# A helical minibinder on a bacterial NYN domain

The binder covers a patch of β-strands, with neighbouring loops and helices, on a bacterial NYN domain-containing protein. Leucine, valine and tyrosine side chains offer places to pack, among charged groups of both signs.

Target sequence: MALKHLPRIKKRYPHAEASGLVHTFPSFQANRFNVLTYWLLSLSGQHMTTASIFVDVQNIYYTTRQTYRRGFDYNAFWAEVSSKYDIKNAYAYAIDRGDEKQKQFQNILRAIGFDVKLKPYIQRADGSSKGDWDVGITIDVMEHAEESDVVILVTGDGDFSILADKIKGKYRCLVEVYGVEKLTATSLINTADVYYPIEDSRLI

Starting binder, 76 residues in three helices: MSENYTREELRAGFEELARQMGEALGEENGGLTDEEIRELAARIADAVLDRDLTDEAAVRLARSVFEEAYARARAQ

A model of the two together, with the target as the first chain:
């Protein structure tokens, strides 16, 4: 709940010299500048920000493998998000093909803290497969966005840019996106309030 | 929150927040240039005013934007 990434914040702001802050703002008067500074400090000490997480497992699996030949580090991701937010909801949307490695992976996600939602794998007559979660994720996001300060979408799929824009306007929540940079739609990056490339520390 | 501050005042406030965050990292500007800080602060101020963000949301946005920017600047 404190501003833990600013190690001098507790001592600096209670003892901050108003004259030192006045020179930062053009035409600033000391009282007005001090109000902004103390307002920003006071907000950080009240409530931990709530977040809801929605992961398109198939999109992330294929995009990380295609770009890096590595997997998304769900543990590192969880540690990063939980360090700054109170996680209200965490959903991982997966396709169930029934194989043992997928079941082991799904159980790992559950042990981390995700609610794993499964659709059956469906193979079409032409040999292709059907199994996207776009509608299901969209429904769940719309259902839960009002209760969270931050909505976190973990996908590169540009179809979600419309969803992100809608919930920003309707619920005034912030939208954060995690996606592999080269395989995240520009529309989604631009709509997100903050975009986090999946790279390095976010990969196994 | 926007009702008490102009765009220029918000931008300058977010620039100051960014510089204080960079100072805490122990490097001049934490690895961001003055121009990068100004550009990010301007985008945050625009978002705060254009979306009429609450005080809490505005602070949350600013912290997330600058934390990620500094993290990327420090990575090799």
């Amino acid at each position: 709940m404190a501003l833990k990434h600013l190690p001098r914040i507790k001592k600096r702001y209670p003892h901050a010299e108003a004259s030192g802050l006045v020179h930062t703002f053009p035409s600033f008067q000391a009282n007005r500048f001090n109000v902004l500074t103390y307002w920003l400090l006071s907000l950080s000490g009240q409530h931990m920000t709530t977040a809801s997480i929605f992961v398109d497992v198939q999109n992330i699996y294929y995009t990380t493998r295609q770009t890096y030949r590595r997997g998304f580090d769900y543990n590192a991701f969880w540690a990063e998000v939980s360090s700054k937010y109170d996680i209200k909801n965490a959903y991982a949307y997966a396709i169930d093909r029934g194989d043992e490695k997928q079941k082991q992976f799904q159980n790992i996600l559950r042990a981390i803290g995700f609610d794993v939602k499964l659709k059956p794998y469906i193979q079409r007559a032409d040999g292709s497969s059907k199994g996207d979660w776009d509608v299901g994720i969209t429904i769940d996001v719309m259902e839960h966005a009002e209760e969270s300060d931050v909505v976190i979408l973990v996908t590169g799929d540009g179809d979600f840019s419309i969803l992100a824009d809608k919930i920003k306007g309707k619920y005034r929540c912030l939208v954060e996106v995690y996606g592999v940079e080269k395989l995240t739609a520009t529309s989604l990056i631009n709509t997100a309030d903050v975009y986090y490339p999946i790279e390095d520390s976010r990969l196994i | 929150m926007s009702e008490n501050y102009t765009r220029e005042e918000l931008r300058a406030g977010f620039e100051e927040l960014a510089r204080q965050m960079g100072e805490a990292l122990g490097e001049e500007n934490g690895g961001l240039t003055d121009e990068e800080i100004r550009e990010l602060a301007a985008r945050i101020a625009d978002a705060v005013l254009d979306r009429d963000l609450t005080d809490e949301a505005a602070v949350r946005l600013a912290r997330s934007v600058f934390e990620e920017a500094y993290a990327r600047a420090r990575a090799q």

Every structure and outcome here comes from computational prediction, with nothing measured in an experiment. Each variant is built on the best design so far, the incumbent, and compared with it. Mutations are always in the binder.

## Helices 1 and 3 against the target

Are arginine 63 to glutamate and glutamate 68 to arginine together predicted to harm binding? Arg63 has no steady partner, while Glu68 lies against target Tyr196, near Glu80, and forms a salt bridge with Arg202.

Yes, severely, and the incumbent stays. The variant cannot be placed reliably on the target. Turning a salt bridge into a meeting of positive charges is a plausible cause, though the mutations are not separated.

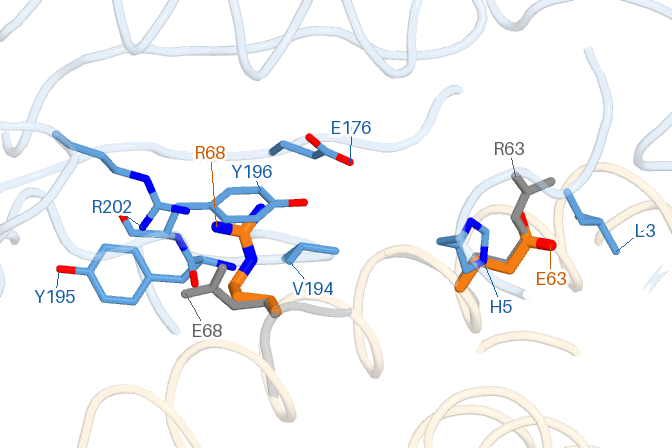
Arginine 63 to glutamate and glutamate 68 to arginine are overlaid on the earlier pose, with old side chains gray, new ones orange, and target residues, including Tyr196 and Arg202, blue. In every panel, a dashed line is a polar contact in that particular model; the text goes by what most predictions agree on, which may be fewer bonds.

Would glycine 13 to glutamine, at a helix 1 position with no steady contact, be preferred over the incumbent?

No; neither is predicted to bind better, so glycine stays. The pose shifts and Gln13 grazes target Asn34 and Val35, probably too lightly to matter.

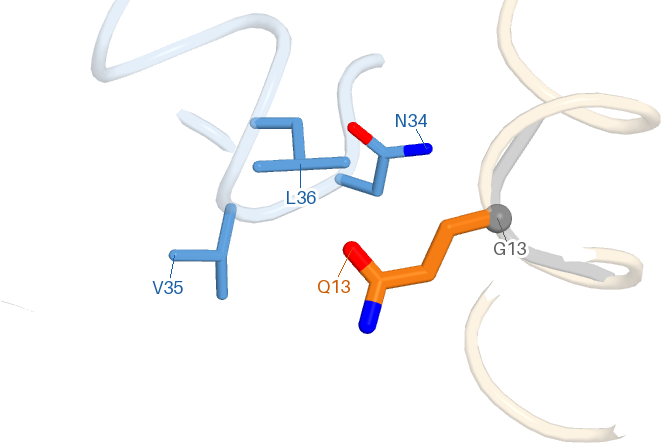
Glycine 13 to glutamine is shown beside target Asn34, Val35 and Leu36.

Do aspartate 55 to proline and arginine 60 to threonine leave predicted binding unchanged? In helix 3, Asp55 has no regular partner, while Arg60 hydrogen-bonds to target Thr49 and rests against it, Asp149 and Leu174.

No, it rises sharply, and this variant becomes the incumbent. In a shifted pose, Pro55 meets target Trp39 and Leu43, Thr60 meets target Tyr85 and Leu174, and binder Phe14 reaches target Leu40. Proline suits the start of a helix, and compact side chains may fit these hydrophobic surfaces better, but neither mutation can take sole credit.

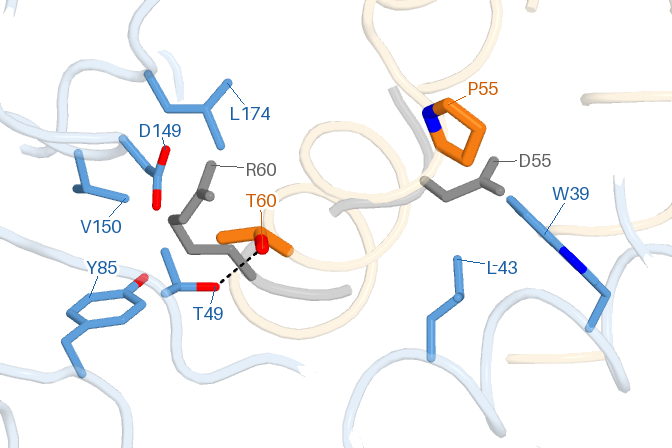
Aspartate 55 to proline and arginine 60 to threonine appear with target Trp39, Leu43, Tyr85 and Leu174.

Are tyrosine 5 to arginine and leucine 17 to lysine deleterious? Tyr5, in the opening loop, rests on target Leu36, and Leu17 in helix 1 brushes target Leu41.

Yes, predicted binding is far weaker, and both are dropped. Arg5 finds no partner and Lys17 skims target Leu40. As the pose shifts, binder Leu61 leaves target Asp193, and binder Glu68 gains target Val194 but loses its Arg202 salt bridge. Added charge may suit this leucine-rich patch poorly.

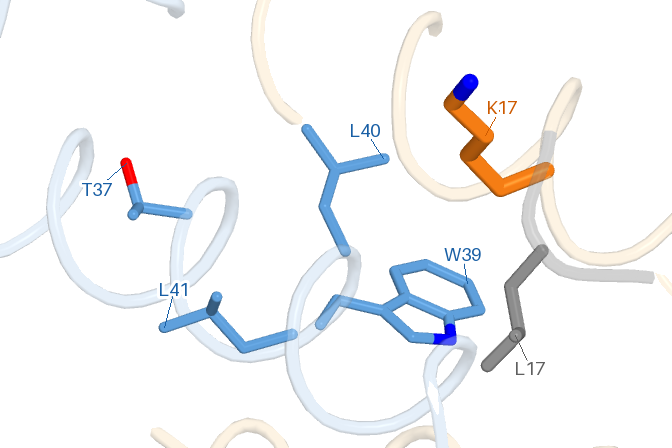
Leucine 17 to lysine is shown near target Trp39, Leu40 and Leu41.

Would valine 59 to threonine be preferred, given that Val59 in helix 3 sits against target Leu40?

No; predicted binding is about equal, and valine stays. The similarly shaped but more polar threonine only grazes Leu40, suggesting that this contact contributes little.

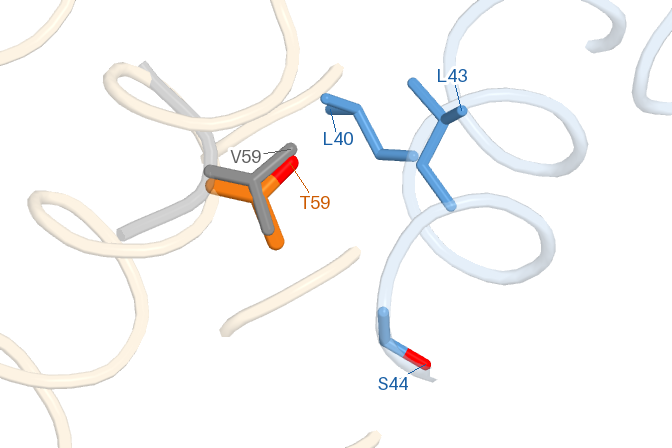
Valine 59 to threonine appears with target Leu40, Leu43 and Ser44.

Does leucine 61 to alanine leave predicted binding unchanged? Leu61 in helix 3 nestles against target Leu174 and Asp193.

No, it falls steeply, so leucine stays. No reliable pose emerges. Alanine's methyl group is probably too short to fill the space leucine occupies against the sheet.

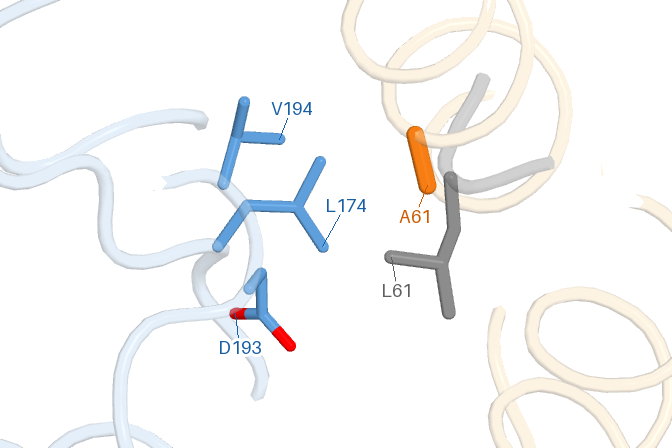
Leucine 61 to alanine is shown with target Leu174, Asp193 and Val194.

## The opening loop and helix 1

Are tyrosine 5 to methionine and phenylalanine 14 to arginine deleterious? Tyr5 contacts target Leu36, and Phe14 contacts target Leu40.

Yes, modelled binding is weaker, and the incumbent stays. In a different pose, Met5 lies on target Pro26 and Arg14 has no steady partner. Lost aromatic packing may be responsible, but each mutation's share is unknown.

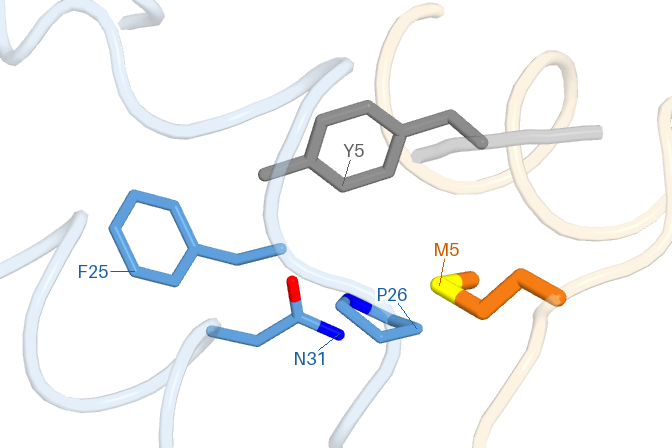
Tyrosine 5 to methionine appears near target Phe25, Pro26 and Asn31.

Would glutamate 23 to proline be preferred, when Glu23 has no lasting contact in the incumbent?

No; the two are predicted to bind alike, and glutamate stays. Pro23 also has no partner. The pose shifts and binder Arg72 loses target Glu181 and Pro197, apparently at little cost.

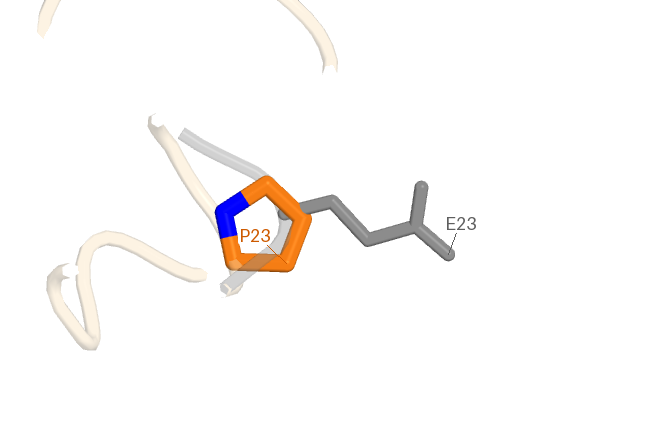
Glutamate 23 to proline is shown with no target residue close enough to draw.

Does tyrosine 5 to tryptophan, enlarging the ring that rests on target Leu36, leave predicted binding unchanged?

Yes, essentially, so tyrosine stays. Trp5 lies against target Arg32 in a shifted pose, while binder Val59 leaves target Leu40. The new contact may offset those lost.

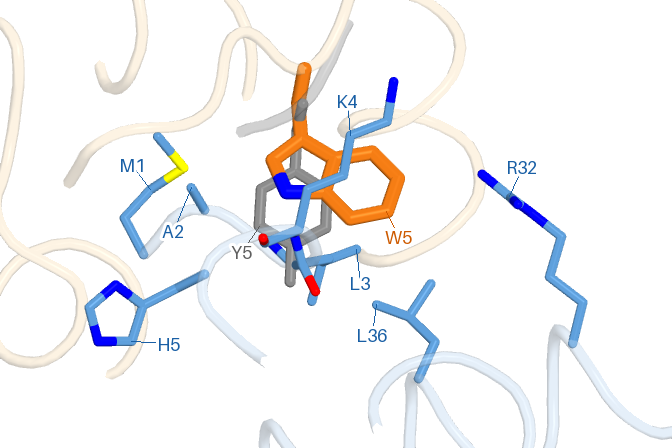
Tyrosine 5 to tryptophan appears with target Arg32 and Leu36.

Is asparagine 4 to glutamate, at a loop position with no steady partner, deleterious?

No, it is predicted to be neutral and is not kept. The pose shifts and Glu4 touches target Arg8, Ile9 and Lys10. Despite the opposite charges, no salt bridge appears, which may explain the lack of benefit.

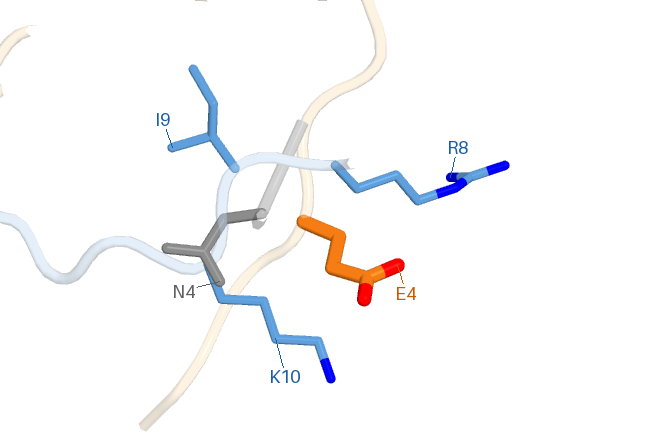
Asparagine 4 to glutamate is shown beside target Arg8, Ile9 and Lys10.

Would methionine 21 to isoleucine be preferred, when Met21 makes no steady target contact in the incumbent?

Yes, it is predicted to bind better and becomes the incumbent. Ile21 has no steady partner either, so contacts do not explain the gain. The pose shifts, perhaps through altered packing within the binder.

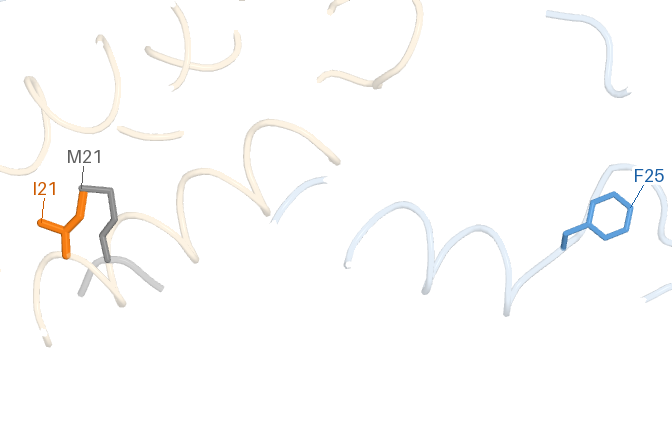
Methionine 21 to isoleucine appears with target Phe25.

## Helix 3 and the loop before it

Does serine 64 to leucine leave predicted binding unchanged? Ser64 hydrogen-bonds to target Tyr85 and Glu176 and sits against Val194.

No, it drops greatly, and serine stays. Leu64 meets target Ile9 instead. In the shifted pose, binder Asp52 and Leu53 gain contacts with target Arg172 and Leu174, but binder Arg51 loses its backbone bond to Arg172 and binder Leu61 leaves target Asp193. Leucine lacks a hydroxyl and is probably too bulky for this polar site.

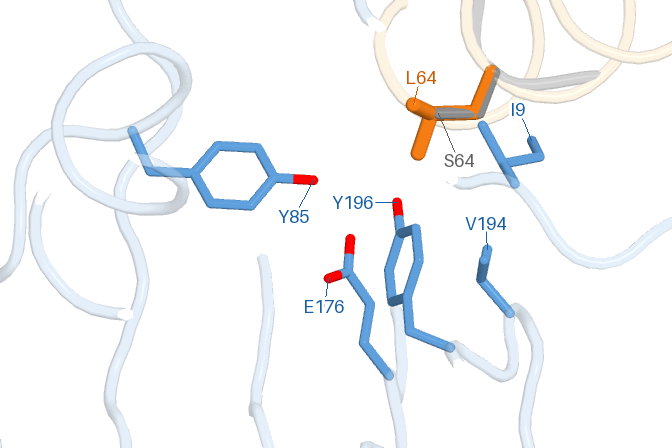
Serine 64 to leucine is shown with target Ile9, Tyr85, Glu176 and Val194.

Is alanine 71 to arginine deleterious, where Ala71 has no regular partner?

No, it improves predicted binding, and this variant becomes the incumbent. Arg71 forms salt bridges with target Glu199 and Asp200 and lies against Arg202. With the pose shifted, binder Arg72 hydrogen-bonds to the backbone of target Tyr195. Reaching the acidic loop seems to outweigh repulsion from Arg202.

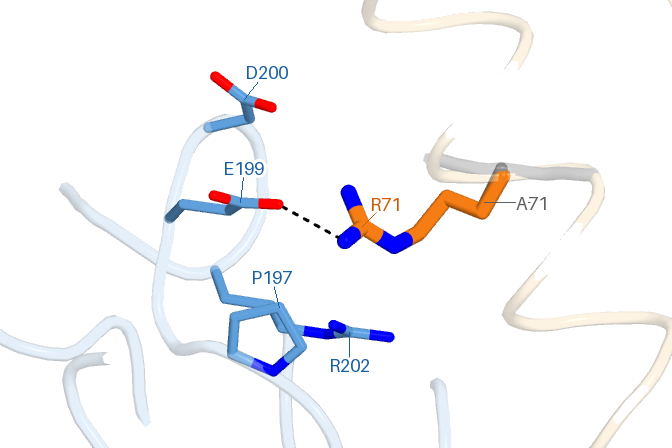
Alanine 71 to arginine appears beside target Glu199, Asp200 and Arg202.

Would aspartate 52 to glutamate be preferred? Asp52, in the loop, hydrogen-bonds through its backbone to target Arg172.

No; neither has a predicted advantage, and aspartate stays. Glu52 keeps the bond despite a shift in pose, as is reasonable for a contact made by the backbone.

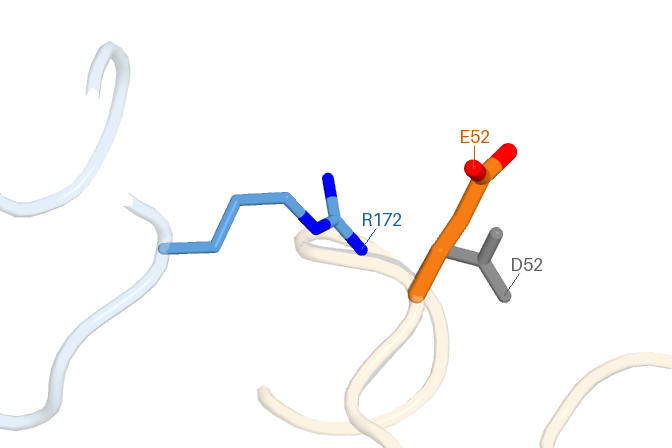
Aspartate 52 to glutamate is shown with target Arg172.

Does glutamate 56 to lysine, reversing a charge with no steady target partner, leave predicted binding unchanged?

Yes, roughly, and it is not kept. The pose shifts, and Lys56 touches target Thr49 and forms a salt bridge with Asp149. Such a pair may barely repay the cost of displacing water.

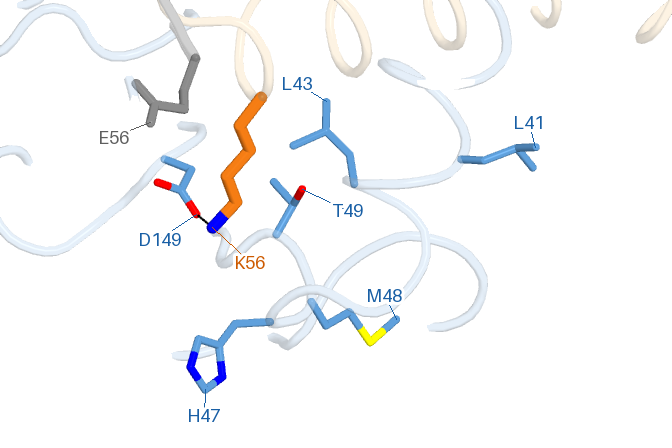
Glutamate 56 to lysine appears near target Thr49 and Asp149.

Is glutamate 56 to lysine deleterious when joined by glutamate 68 to leucine? Glu56 has no steady partner, while Glu68 rests on target Tyr196, near Glu80, and pairs with Arg202.

Yes, predicted binding is much weaker, and the incumbent stays. Lys56 again pairs with target Asp149, and Leu68 keeps Tyr196 but cannot pair with Arg202. The pose shifts, costing binder Arg51 its hydrogen bonds to target Lys168 and Arg172, and binder Arg71 its bridge to target Glu199. Since Lys56 alone is neutral, losing Glu68 is the likely cause.

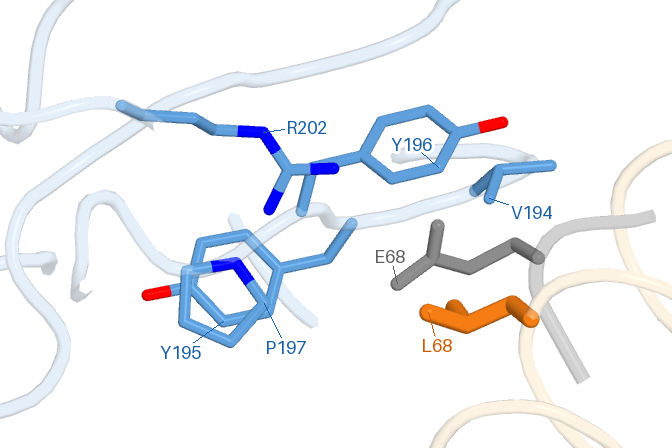
Glutamate 68 to leucine is shown with target Tyr196 and Arg202.

Would arginine 63 to tyrosine be preferred, given that Arg63 has no lasting target contact?

No; predicted binding is similar, and arginine stays. Tyr63 lies against target Arg8, Ile9 and Arg12, and a shift brings binder helix 1 onto target Leu3 and Tyr13. Binder Arg72 loses its bond to target Tyr195, so gains and losses may cancel.

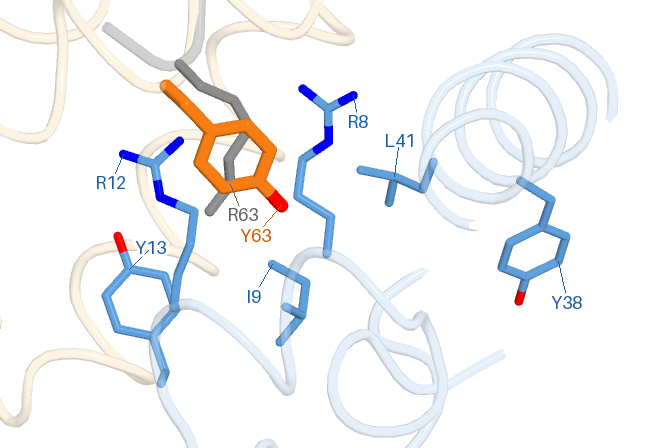
Arginine 63 to tyrosine appears with target Arg8, Ile9, Arg12 and Tyr13.

## The whole interface

The best design carries methionine 21 to isoleucine, aspartate 55 to proline, arginine 60 to threonine and alanine 71 to arginine. Its interface is confidently modelled, and it is predicted to bind far better than the start.

Its sequence: MSENYTREELRAGFEELARQIGEALGEENGGLTDEEIRELAARIADAVLDRDLTPEAAVTLARSVFEEAYRRARAQ

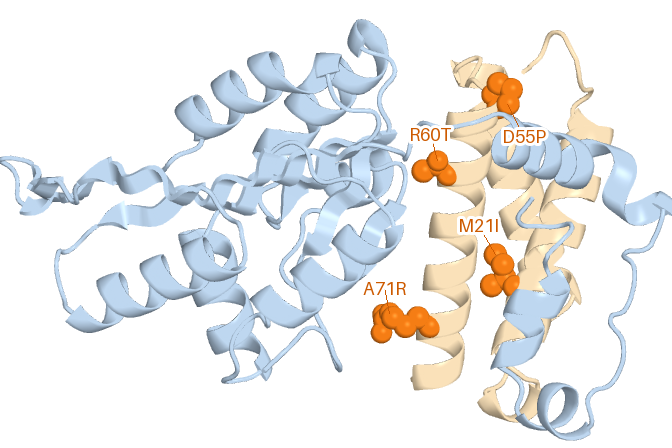
The final complex shows the target in pale blue and the binder in pale orange, with orange spheres for side chains that differ from the start.

The predictions favor an interface carried by binder helix 3. It has a leucine-sized hydrophobic side chain at 61 against target Leu174, a small hydrogen-bonding one at 64 for target Tyr85 and Glu176, an acid at 68 for target Arg202, and arginine at 71 for target Glu199 and Asp200. Binder Pro55 and Thr60 are favored as a pair, and Ile21 helps without a steady contact. Binder Arg51 and the backbone at 52 hold the region around target Arg172 in the model.

The predictions disfavor shrinking position 61, putting hydrophobic bulk at 64, and combinations that remove the acid at 68 or put positive charges in place of hydrophobic residues at 5, 14 and 17. Extra contacts from positions 4, 13, 56 and 63 bring no clear predicted gain.